Side-chain recognition between a nanobody and the nucleotidase SurE

Target, a bacterial 5'-nucleotidase SurE: MNILISNDDGIYAAGVRALAEALSDTEHRITVVCPDRERSATGHALTLQEPLRVDQIEGVYPSNIEAWACSGTPSDTVKLALDALLSDRPDLVLSGINRGANLGTDVLYSGTVSAAMEGVLEGVPSIAFSLTSFAHLDFSAAANFAKKMVNMIATYPLEEAILLNVNIPAIPESDICGAVVTRLGIRRYKDLFEKRIDPRGKTYYWLSGVVVEEEAEADTDIQAIRDNYVTITPLKYDLTLATAIPFMNTWTEKLTTLTGS

Starting nanobody: QVQLQESGGGLVQPGGSLRLSCAASGLINVDAEYSWYRQAPGKERELVATTSSSGSKTQYADSVKGRFTISRDNAKNTVSLQMNSLKPEDTAVYYCNLYYQVFARGYDYWGQGTQVTVSS

Co-folded model of the target and the binder:
Amino acid sequence: MNILISNDDGIYAAGVRALAEALSDTEHRITVVCPDRERSATGHALTLQEPLRVDQIEGVYPSNIEAWACSGTPSDTVKLALDALLSDRPDLVLSGINRGANLGTDVLYSGTVSAAMEGVLEGVPSIAFSLTSFAHLDFSAAANFAKKMVNMIATYPLEEAILLNVNIPAIPESDICGAVVTRLGIRRYKDLFEKRIDPRGKTYYWLSGVVVEEEAEADTDIQAIRDNYVTITPLKYDLTLATAIPFMNTWTEKLTTLTGS
Amino acid sequence: QVQLQESGGGLVQPGGSLRLSCAASGLINVDAEYSWYRQAPGKERELVATTSSSGSKTQYADSVKGRFTISRDNAKNTVSLQMNSLKPEDTAVYYCNLYYQVFARGYDYWGQGTQVTVSS
């Protein structure tokens, strides 16, 4: 397969290098296109008010892997790669391996997930990989799991382009209980803002927060990570709440009657 | 904002023991991870040990497994590193690190470091 790898930690990050290295000795053709620096918490942002720049990177990745640094967000990077930079359309987009988890409602703010979602928007199956610890003592177990998933998709192709959000516990591989398919949990925070006063007496705020909920439902990614499973959460971009459409249709009839009557 | 203060460093003979402590102040996220890093002269900073929010998940660098133990006390917002069977190779400045995520944004906080010297 032709595989595009990106991330939000940047082209030099250990996680993306480990992922590329694990895939470098396979039959897959690997191209790495990442932000030139860390772009955490960008969500699905695009750069519209300034140009994007790319530079080819030498000496960091195996010689059979083409690597590029982009000046934009993770979403910019993947969009540019798919639309303008790559000569061949990839069969699979990978984002990661992220240093830190992307679980539950936090996926809405994730550059890792957003980079993978750009693949899905272009009709390409995509996977976002995250290691659930910042310490990143060893990316090898996570990279091995990612390689297994790539081989699974090569053998058992998905009928439609979906995003698989994958979180891998940062524990010894022998302690991982297995892999489970989950839904997104909910991360709730309290004391979100720390109020401060600068030397001029002007108020400003730091975004911070303390997690409110420790318990999570058994079928969520948050709980399954705590139980030492690799989590696989299939995601789509379509945020339509379809079950609400019939009720909302009663509104449009009334709104039309108010303007016509 | 989180502030970290290390203590417990010093001079010790090979085979000796030290206990490092790190006190955290400020708003502490319950899902925060504490880590110890070290940096020897002329070398890059390396991870030594990490512990999860509950303290039930711990990881160690191969060079310190079986000799070092990380522990945390959430009531006091402290993390400790018990260092046994110390070797000259363990000589470094040891840094406490706290990491957590809020809305997919990671936050790193670092202490100023404490010197550990292992020499005969």
């Amino acid at each position: 397969m032709n595989i595009l790898i990106s991330n939000d930690d940047g082209i030099y990050a250990a996680g993306v290098r480990a992922l590329a290295e694990a895939l470098s000795d396979t039959e897959h053709r690997i191209t790495v296109v990442c932000p030139d620096r860390e772009r955490s918490a960008t969500g699905h942002a695009l750069t519209l008010q300034e140009p994007l720049r790319v530079d080819q990177i030498e000496g960091v990745y195996p010689s059979n892997i083409e690597a590029w640094a982009c000046s934009g967000t993770p979403s910019d990077t993947v969009k540019l790669a798919l639309d303008a930079l790559l000569s061949d359309r990839p069969d699979l987009v990978l984002s990661g391996i992220n240093r830190g988890a992307n679980l539950g409602t936090d996926v809405l703010y994730s550059g890792t997930v957003s980079a993978a979602m750009e693949g899905v928007l272009e009709g390409v199956p995509s996977i976002a990989f995250s290691l659930t610890s910042f310490a990143h003592l060893d990316f090898s177990a996570a990279a091995n799991f990612a390689k297994k998933m790539v081989n699974m998709i090569a053998t058992y192709p998905l009928e439609e382009a979906i995003l698989l959000n994958v979180n891998i516990p940062a524990i010894p591989e022998s302690d991982i209980c297995g892999a489970v398919v989950t839904r997104l949990g909910i991360r709730r925070y309290k004391d979100l803002f720390e109020k401060r006063i600068d030397p001029r007496g002007k108020t400003y705020y730091w975004l911070s927060g303390v997690v409110v909920e420790e318990e999570a439902e058994a079928d969520t990614d948050i709980q399954a990570i705590r139980d030492n499973y690799v989590t696989i959460t299939p995601l789509k971009y379509d945020l339509t709440l379809a079950t609400a459409i019939p009720f909302m249709n009663t509104w449009t009839e009334k709104l039309t009657t108010l303007t016509g009557s | 904002q989180v502030q970290l203060q290390e203590s417990g460093g010093g001079l010790v003979q090979p085979g000796g023991s030290l206990r490092l402590s790190c006190a955290a102040s400020g708003l502490i996220n319950v899902d925060a991870e504490y880590s110890w890093y070290r940096q020897a002269p002329g070398k890059e900073r390396e991870l030594v040990a990490t512990t999860s929010s509950s303290g039930s998940k711990t990881q160690y660098a191969d060079s310190v497994k079986g000799r070092f133990t990380i522990s945390r006390d959430n009531a006091k917002n402290t993390v400790s590193l018990q260092m046994n069977s110390l070797k000259p190779e363990d000589t470094a400045v040891y840094y406490c690190n706290l990491y957590y995520q809020v809305f997919a944004r990671g936050y790193d906080y670092w202490g100023q470091g404490t010197q550990v010297t292992v020499s005969s």

Residues are numbered sequentially along each chain, not by an antibody scheme. At the outset, the binder's CDR3 loop lay against target Tyr109, Phe134, Tyr189 and their neighbours. CDR1 reached target Ser133, Arg187 and Val211, while CDR2 met target Ala135, Ala170 and Asn228. All structures and binding outcomes were computed rather than measured. Each mutant was made from the running best, initially the starting nanobody.

1. The changes were Phe103→Gln/Ala104→Arg/Tyr107→Trp, and the predicted hold on the target was looser. Binder Phe103 had rested against target Tyr109, Tyr189, Leu192 and Leu207, and Ala104 against target Tyr109 and Ser110; Tyr107 had no steady partner. The mutant could not be placed reliably and was dropped. Crowding at position 104 was one possible cause, but no change was isolated.

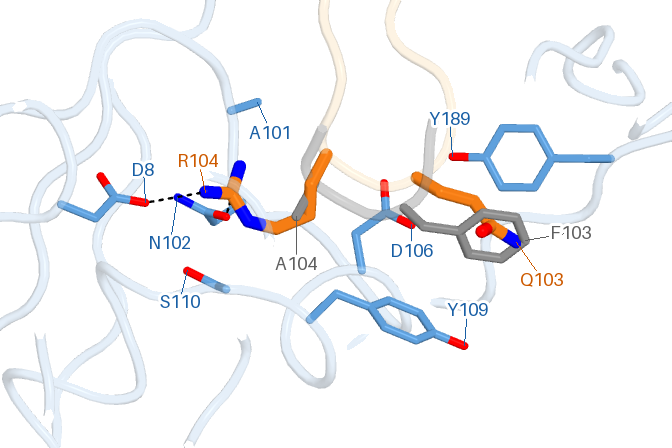
Ala104→Arg/Phe103→Gln, with old side chains in gray, new ones in orange, and target residues including Tyr109, Ser110 and Tyr189 in blue. These views use one predicted model apiece and draw its polar contacts as dashes; the text follows the consensus of the predictions, so the two can differ.

2. Modelling suggested that, upon Val30→Leu/Gln59→Asp/Phe103→Tyr/Arg105→Ala, the binder retained about the same affinity. Tyr103 preserved most of the old ring's packing, and position 30 moved from target Val211 to Val210. Position 59 lost its hydrogen bond to the backbone of target Ala170, and Ala105 only grazed target Ala41, where arginine had packed. These losses were presumably minor or offset, and the running best stood.

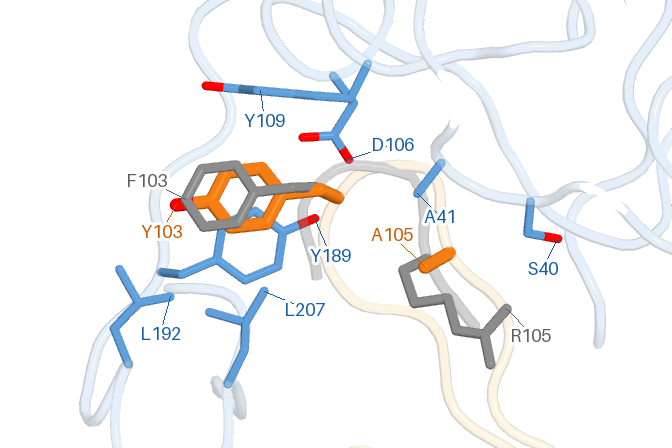
Phe103→Tyr/Arg105→Ala with target Ala41, Tyr109, Tyr189 and Leu192.

3. Given Ile28→Asn/Glu33→Leu/Gln101→Leu, the mutant was expected to fall short of the running best. Binder Glu33 had hydrogen-bonded to target Ser133 and the Phe134 backbone, and Gln101 to the backbone of target Ala101; Ile28 was peripheral. Leucine side chains cannot form such bonds, which may explain why no dependable binding arrangement emerged. The changes were discarded.

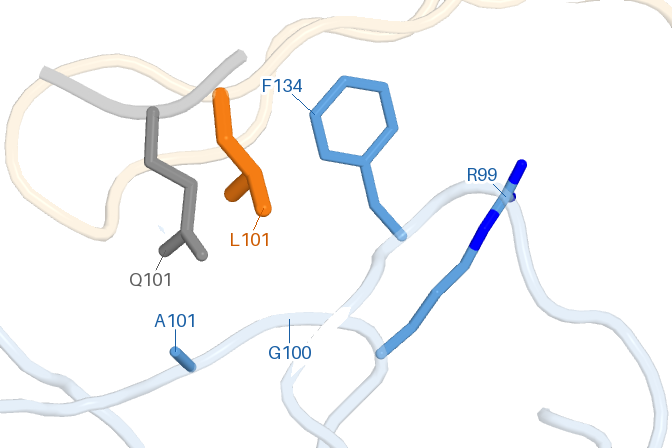
Gln101→Leu with target Gly100, Ala101 and Phe134.

4. With Asn29→Ile/Glu33→Tyr/Gln101→Asn in place, the modelled binder appeared to underperform the running best. Binder Asn29 had only brushed the target, so suspicion again fell on positions 33 and 101. Both stayed polar, but bulky tyrosine and shorter asparagine may have missed the original hydrogen-bond geometry. The structure was too uncertain to confirm this, and the mutant was set aside.

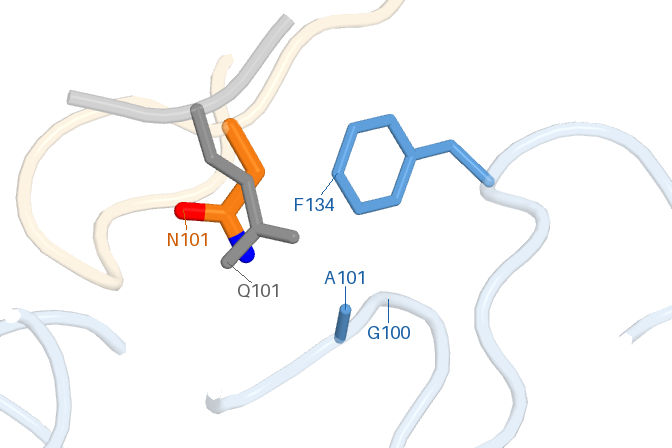
Gln101→Asn with target Gly100, Ala101 and Phe134.

5. Predicted binding by the Asp31→Trp mutant trailed that of the running best. The aspartate had formed a salt bridge with target Arg187 and touched target Val211. A large, neutral indole cannot replace that charge pair, a likely reason for the decline. No trustworthy placement was found, and Asp31 stayed.

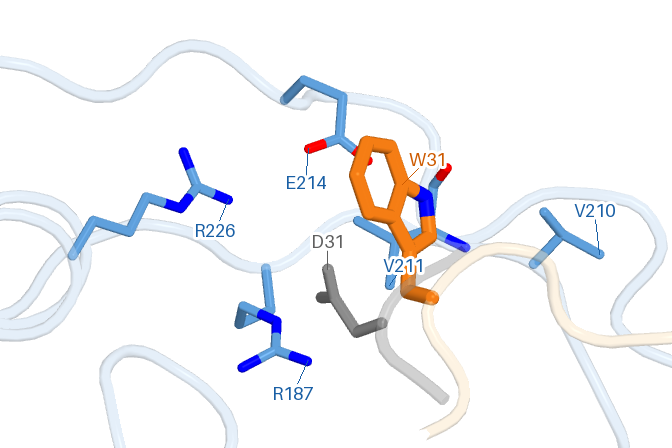
Asp31→Trp, laid onto the earlier design's pose, with target Arg187 and Val211.

6. The change was Gly106→Arg, and the predicted hold on the target was tighter. Where glycine had no steady contact, arginine formed a salt bridge with target Asp9, and its backbone hydrogen-bonded to target Ser40. Nearby, binder Ala104 gained a backbone hydrogen bond with target Ala41. The change seemed to anchor a free stretch of CDR3, and it was carried forward.

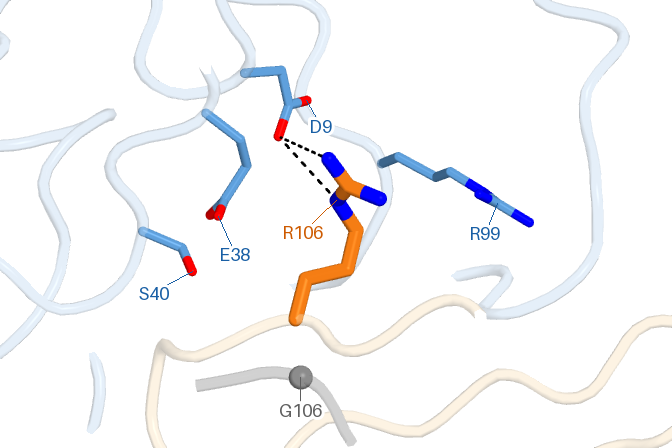
Gly106→Arg with target Asp9, Glu38, Ser40 and Arg99.

7. Modelling suggested that, upon Ser52→Asn/Ser54→Leu/Gly55→Thr/Lys57→Tyr, the binder gained affinity. None of these CDR2 positions had steadily engaged the target in the running best. Tyr57 now lay against target Ile171 and Pro172 and hydrogen-bonded to target Asp175, a setting suited to a ring with a polar tip. The other new residues made only light contact, but the binder also shifted, rearranging CDR1 contacts, so tyrosine could not be credited alone. All four changes were kept.

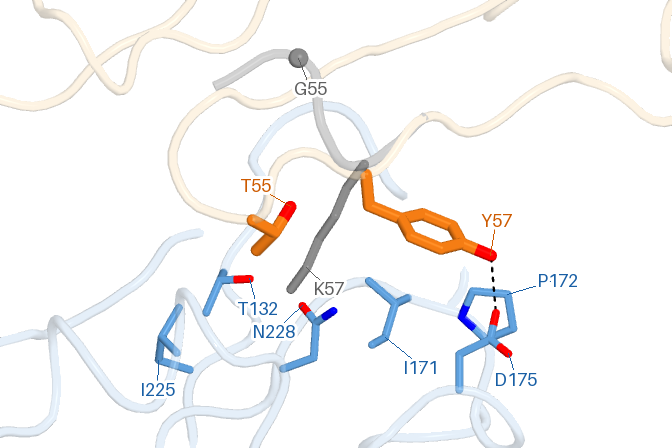
Gly55→Thr/Lys57→Tyr, with the old binder laid onto the new pose, beside target Thr132, Ile171, Pro172 and Asp175.

8. Given Tyr99→Asn/Val102→Phe/Phe103→Trp/Arg106→Thr, the mutant was expected to bind less well than the running best. Asn99 still touched target Phe134, and the enlarged residues at 102 and 103 still met target Tyr189. Thr106, however, lacked the salt bridges that arginine by then made with target Asp9 and Glu38. Either that loss or the added bulk may have been responsible, and the mutant was dropped.

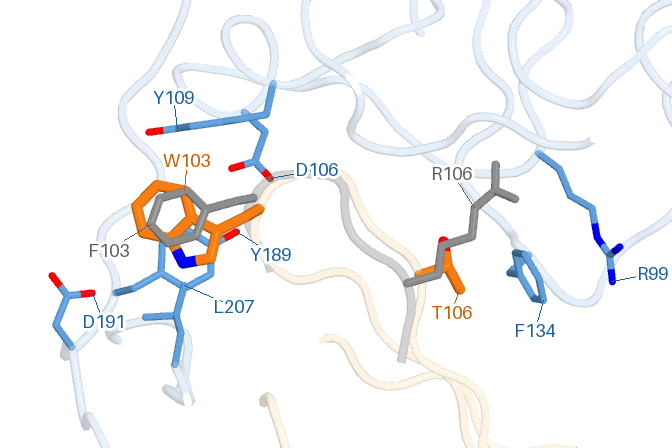
Phe103→Trp/Arg106→Thr with target Arg99, Tyr109, Phe134 and Tyr189.

9. With Tyr99→Gly/Tyr100→Phe/Phe103→Val in place, the binder was predicted to underperform the running best. Gly99 scarcely reached target Phe134, against which tyrosine had packed. Val103 kept target Tyr109 and Tyr189 but lost Leu192, and position 100 remained marginal. The smaller residues probably gave up packing with too little in return, and the changes were not kept.

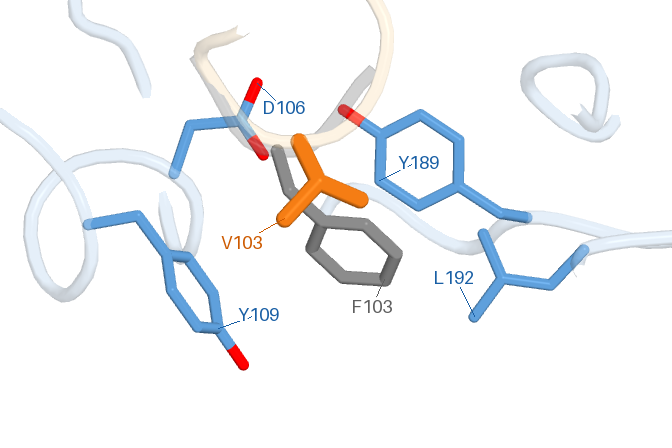
Phe103→Val with target Tyr109, Tyr189 and Leu192.

10. Computed binding by the Leu54→Glu mutant trailed that of the running best. Leucine had lightly touched target Leu103, Ile225 and Arg226, whereas glutamate formed a salt bridge with target Arg187. The new pair perhaps failed to repay the cost of bringing a charge near a partly nonpolar surface. Leu54 was retained.

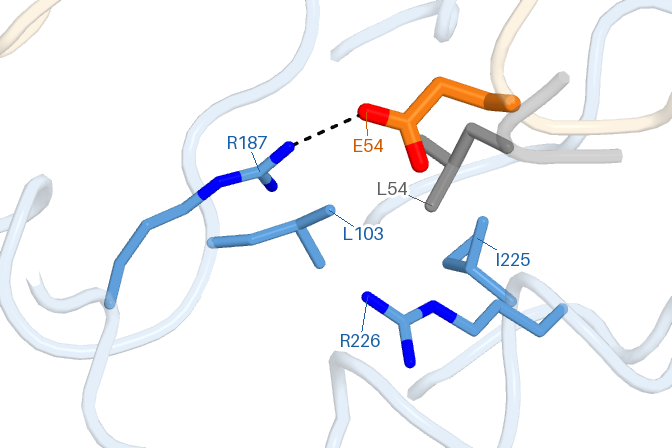
Leu54→Glu with target Leu103, Arg187, Ile225 and Arg226.

11. The change was Val102→Thr, and the predicted hold on the target was far looser. Valine had fitted against target Tyr189, Ser208 and Gly209. Threonine, similar in shape but with a hydroxyl replacing a methyl, hydrogen-bonded to the backbone of target Gly209 and lost Tyr189. Binder Gln101 also lost its bond to target Ala101. The hydroxyl may have drawn the loop away from a better, nonpolar fit, and Val102 stayed.

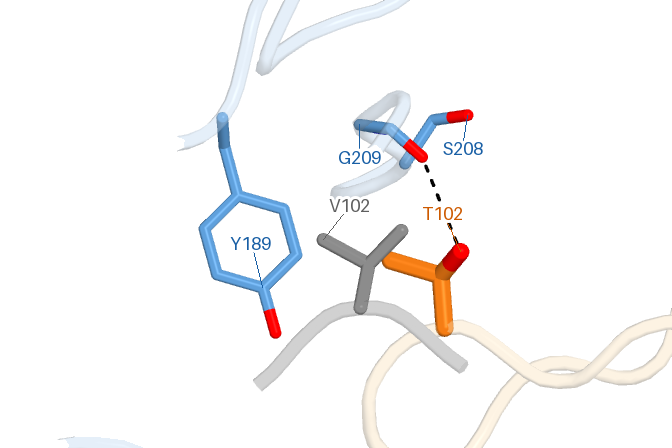
Val102→Thr with target Tyr189, Ser208 and Gly209.

12. Modelling suggested that, upon Tyr99→Asp/Phe103→Arg, the binder gained affinity. Asp99 maintained contact with target Phe134. Arg103 gave up target Leu192 but still lay against Tyr109 and Tyr189, and it added a salt bridge with target Asp191. A long side chain with a flat, cationic end plausibly suited aromatic rings bordered by an acid, although it was not tested alone. Both changes were carried forward, even though binder Arg106 lost its salt bridges.

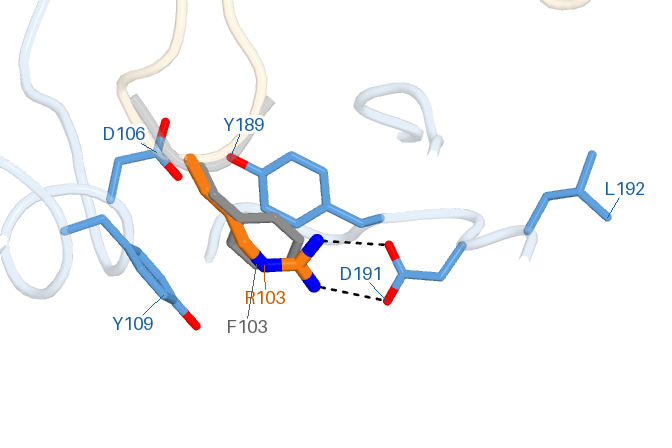
Phe103→Arg with target Tyr109, Tyr189 and Asp191.

13. Given Val30→Pro/Thr58→Asn/Tyr100→Gln, the mutant was expected to surpass the running best. Pro30 kept valine's contact with target Glu213 and added target Val211, whose backbone gained a hydrogen bond with binder Asn29. Position 58 remained without a steady partner, and position 100 stayed marginal. Proline may have steadied CDR1 in a useful shape, but the changes were judged, and kept, together.

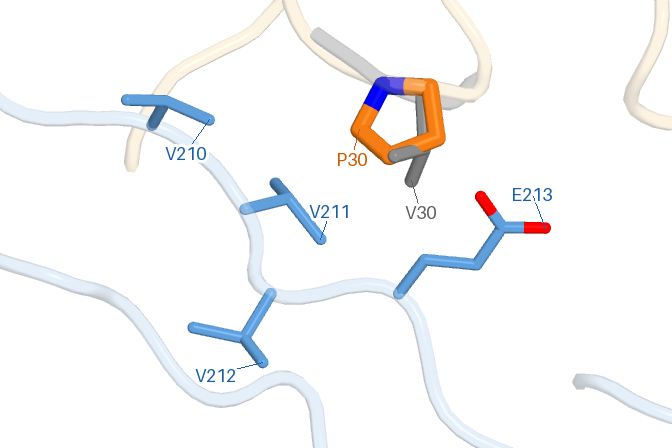
Val30→Pro with target Val211 and Glu213.

14. With Tyr34→Trp in place, the modelled binder appeared roughly to match the running best. Neither ring made lasting contact with the target, consistent with a CDR1 side chain lying outside the interface. Tyr34 remained.

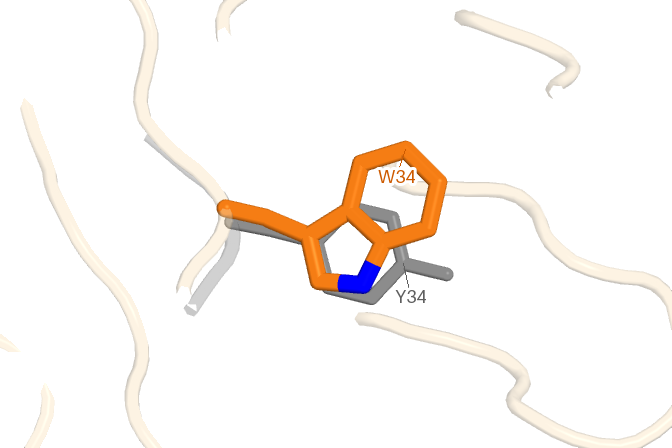
Tyr34→Trp, with no target residue near enough to be drawn.

15. Predicted binding by the Ile28→Val/Ser35→Thr/Ser53→Gly mutant surpassed that of the running best. Thr35 settled against target Ala135, which serine had only skimmed, and binder Leu27 gained contact with target Ser208 and Gly209. Position 28 still just brushed target Val210, and position 53 had no steady partner. Threonine's extra methyl may have filled a small gap, though the other changes could have acted through loop shape. All three were kept.

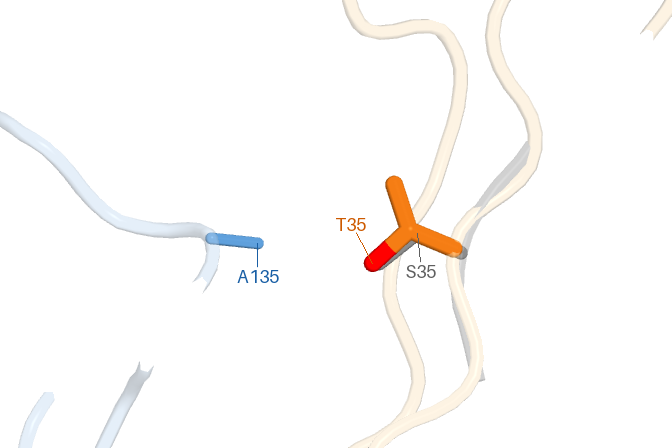
Ser35→Thr with target Ala135.

Mutant 15 was the best design overall, with a confidently modelled interface and predicted binding far better than that of the starting nanobody.

Final sequence: QVQLQESGGGLVQPGGSLRLSCAASGLVNPDAEYTWYRQAPGKERELVATTNGLTSYNQYADSVKGRFTISRDNAKNTVSLQMNSLKPEDTAVYYCNLDQQVRARRYDYWGQGTQVTVSS

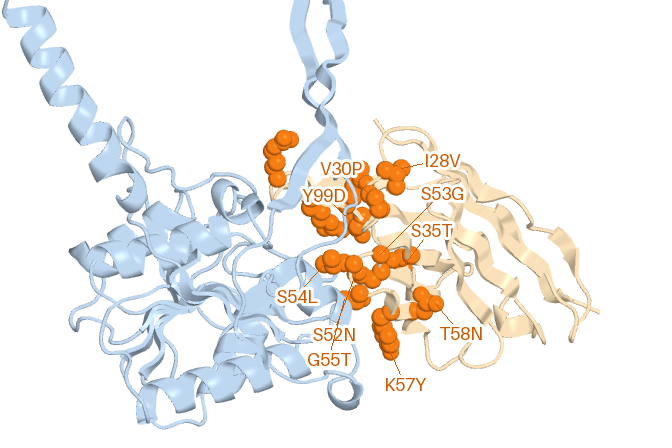
The final complex, with the target in pale blue, the binder in pale orange, and side chains that differ from the start as orange spheres.

In CDR3, the predictions favoured nonpolar Val102 against target Tyr189, Arg103 spanning target Tyr109, Tyr189 and Asp191, and small Ala104 beside target Ser110. Arg106 helped when introduced, but it ended against target Phe134 and near the like charge of target Arg99, leaving its final contribution uncertain.

The favoured polar anchors were Asp31 for target Arg187, Glu33 for target Ser133 and the adjoining backbone, and Gln101 for the backbone of target Ala101. Packing residues, each acquired alongside other changes, surrounded them: Pro30 at target Glu213, Thr35 at target Ala135, Leu54 at target Leu103 and Ile225, and Tyr57 at target Ile171 and Pro172.

The predictions argued most directly against threonine at binder position 102, glutamate at 54 and tryptophan at 31. Less directly, they disfavoured replacing Glu33 and Gln101 together, or cutting positions 99 and 103 down to glycine and valine. A new hydrogen bond or salt bridge was not enough in itself, and seemed most useful where the core of the existing packing survived.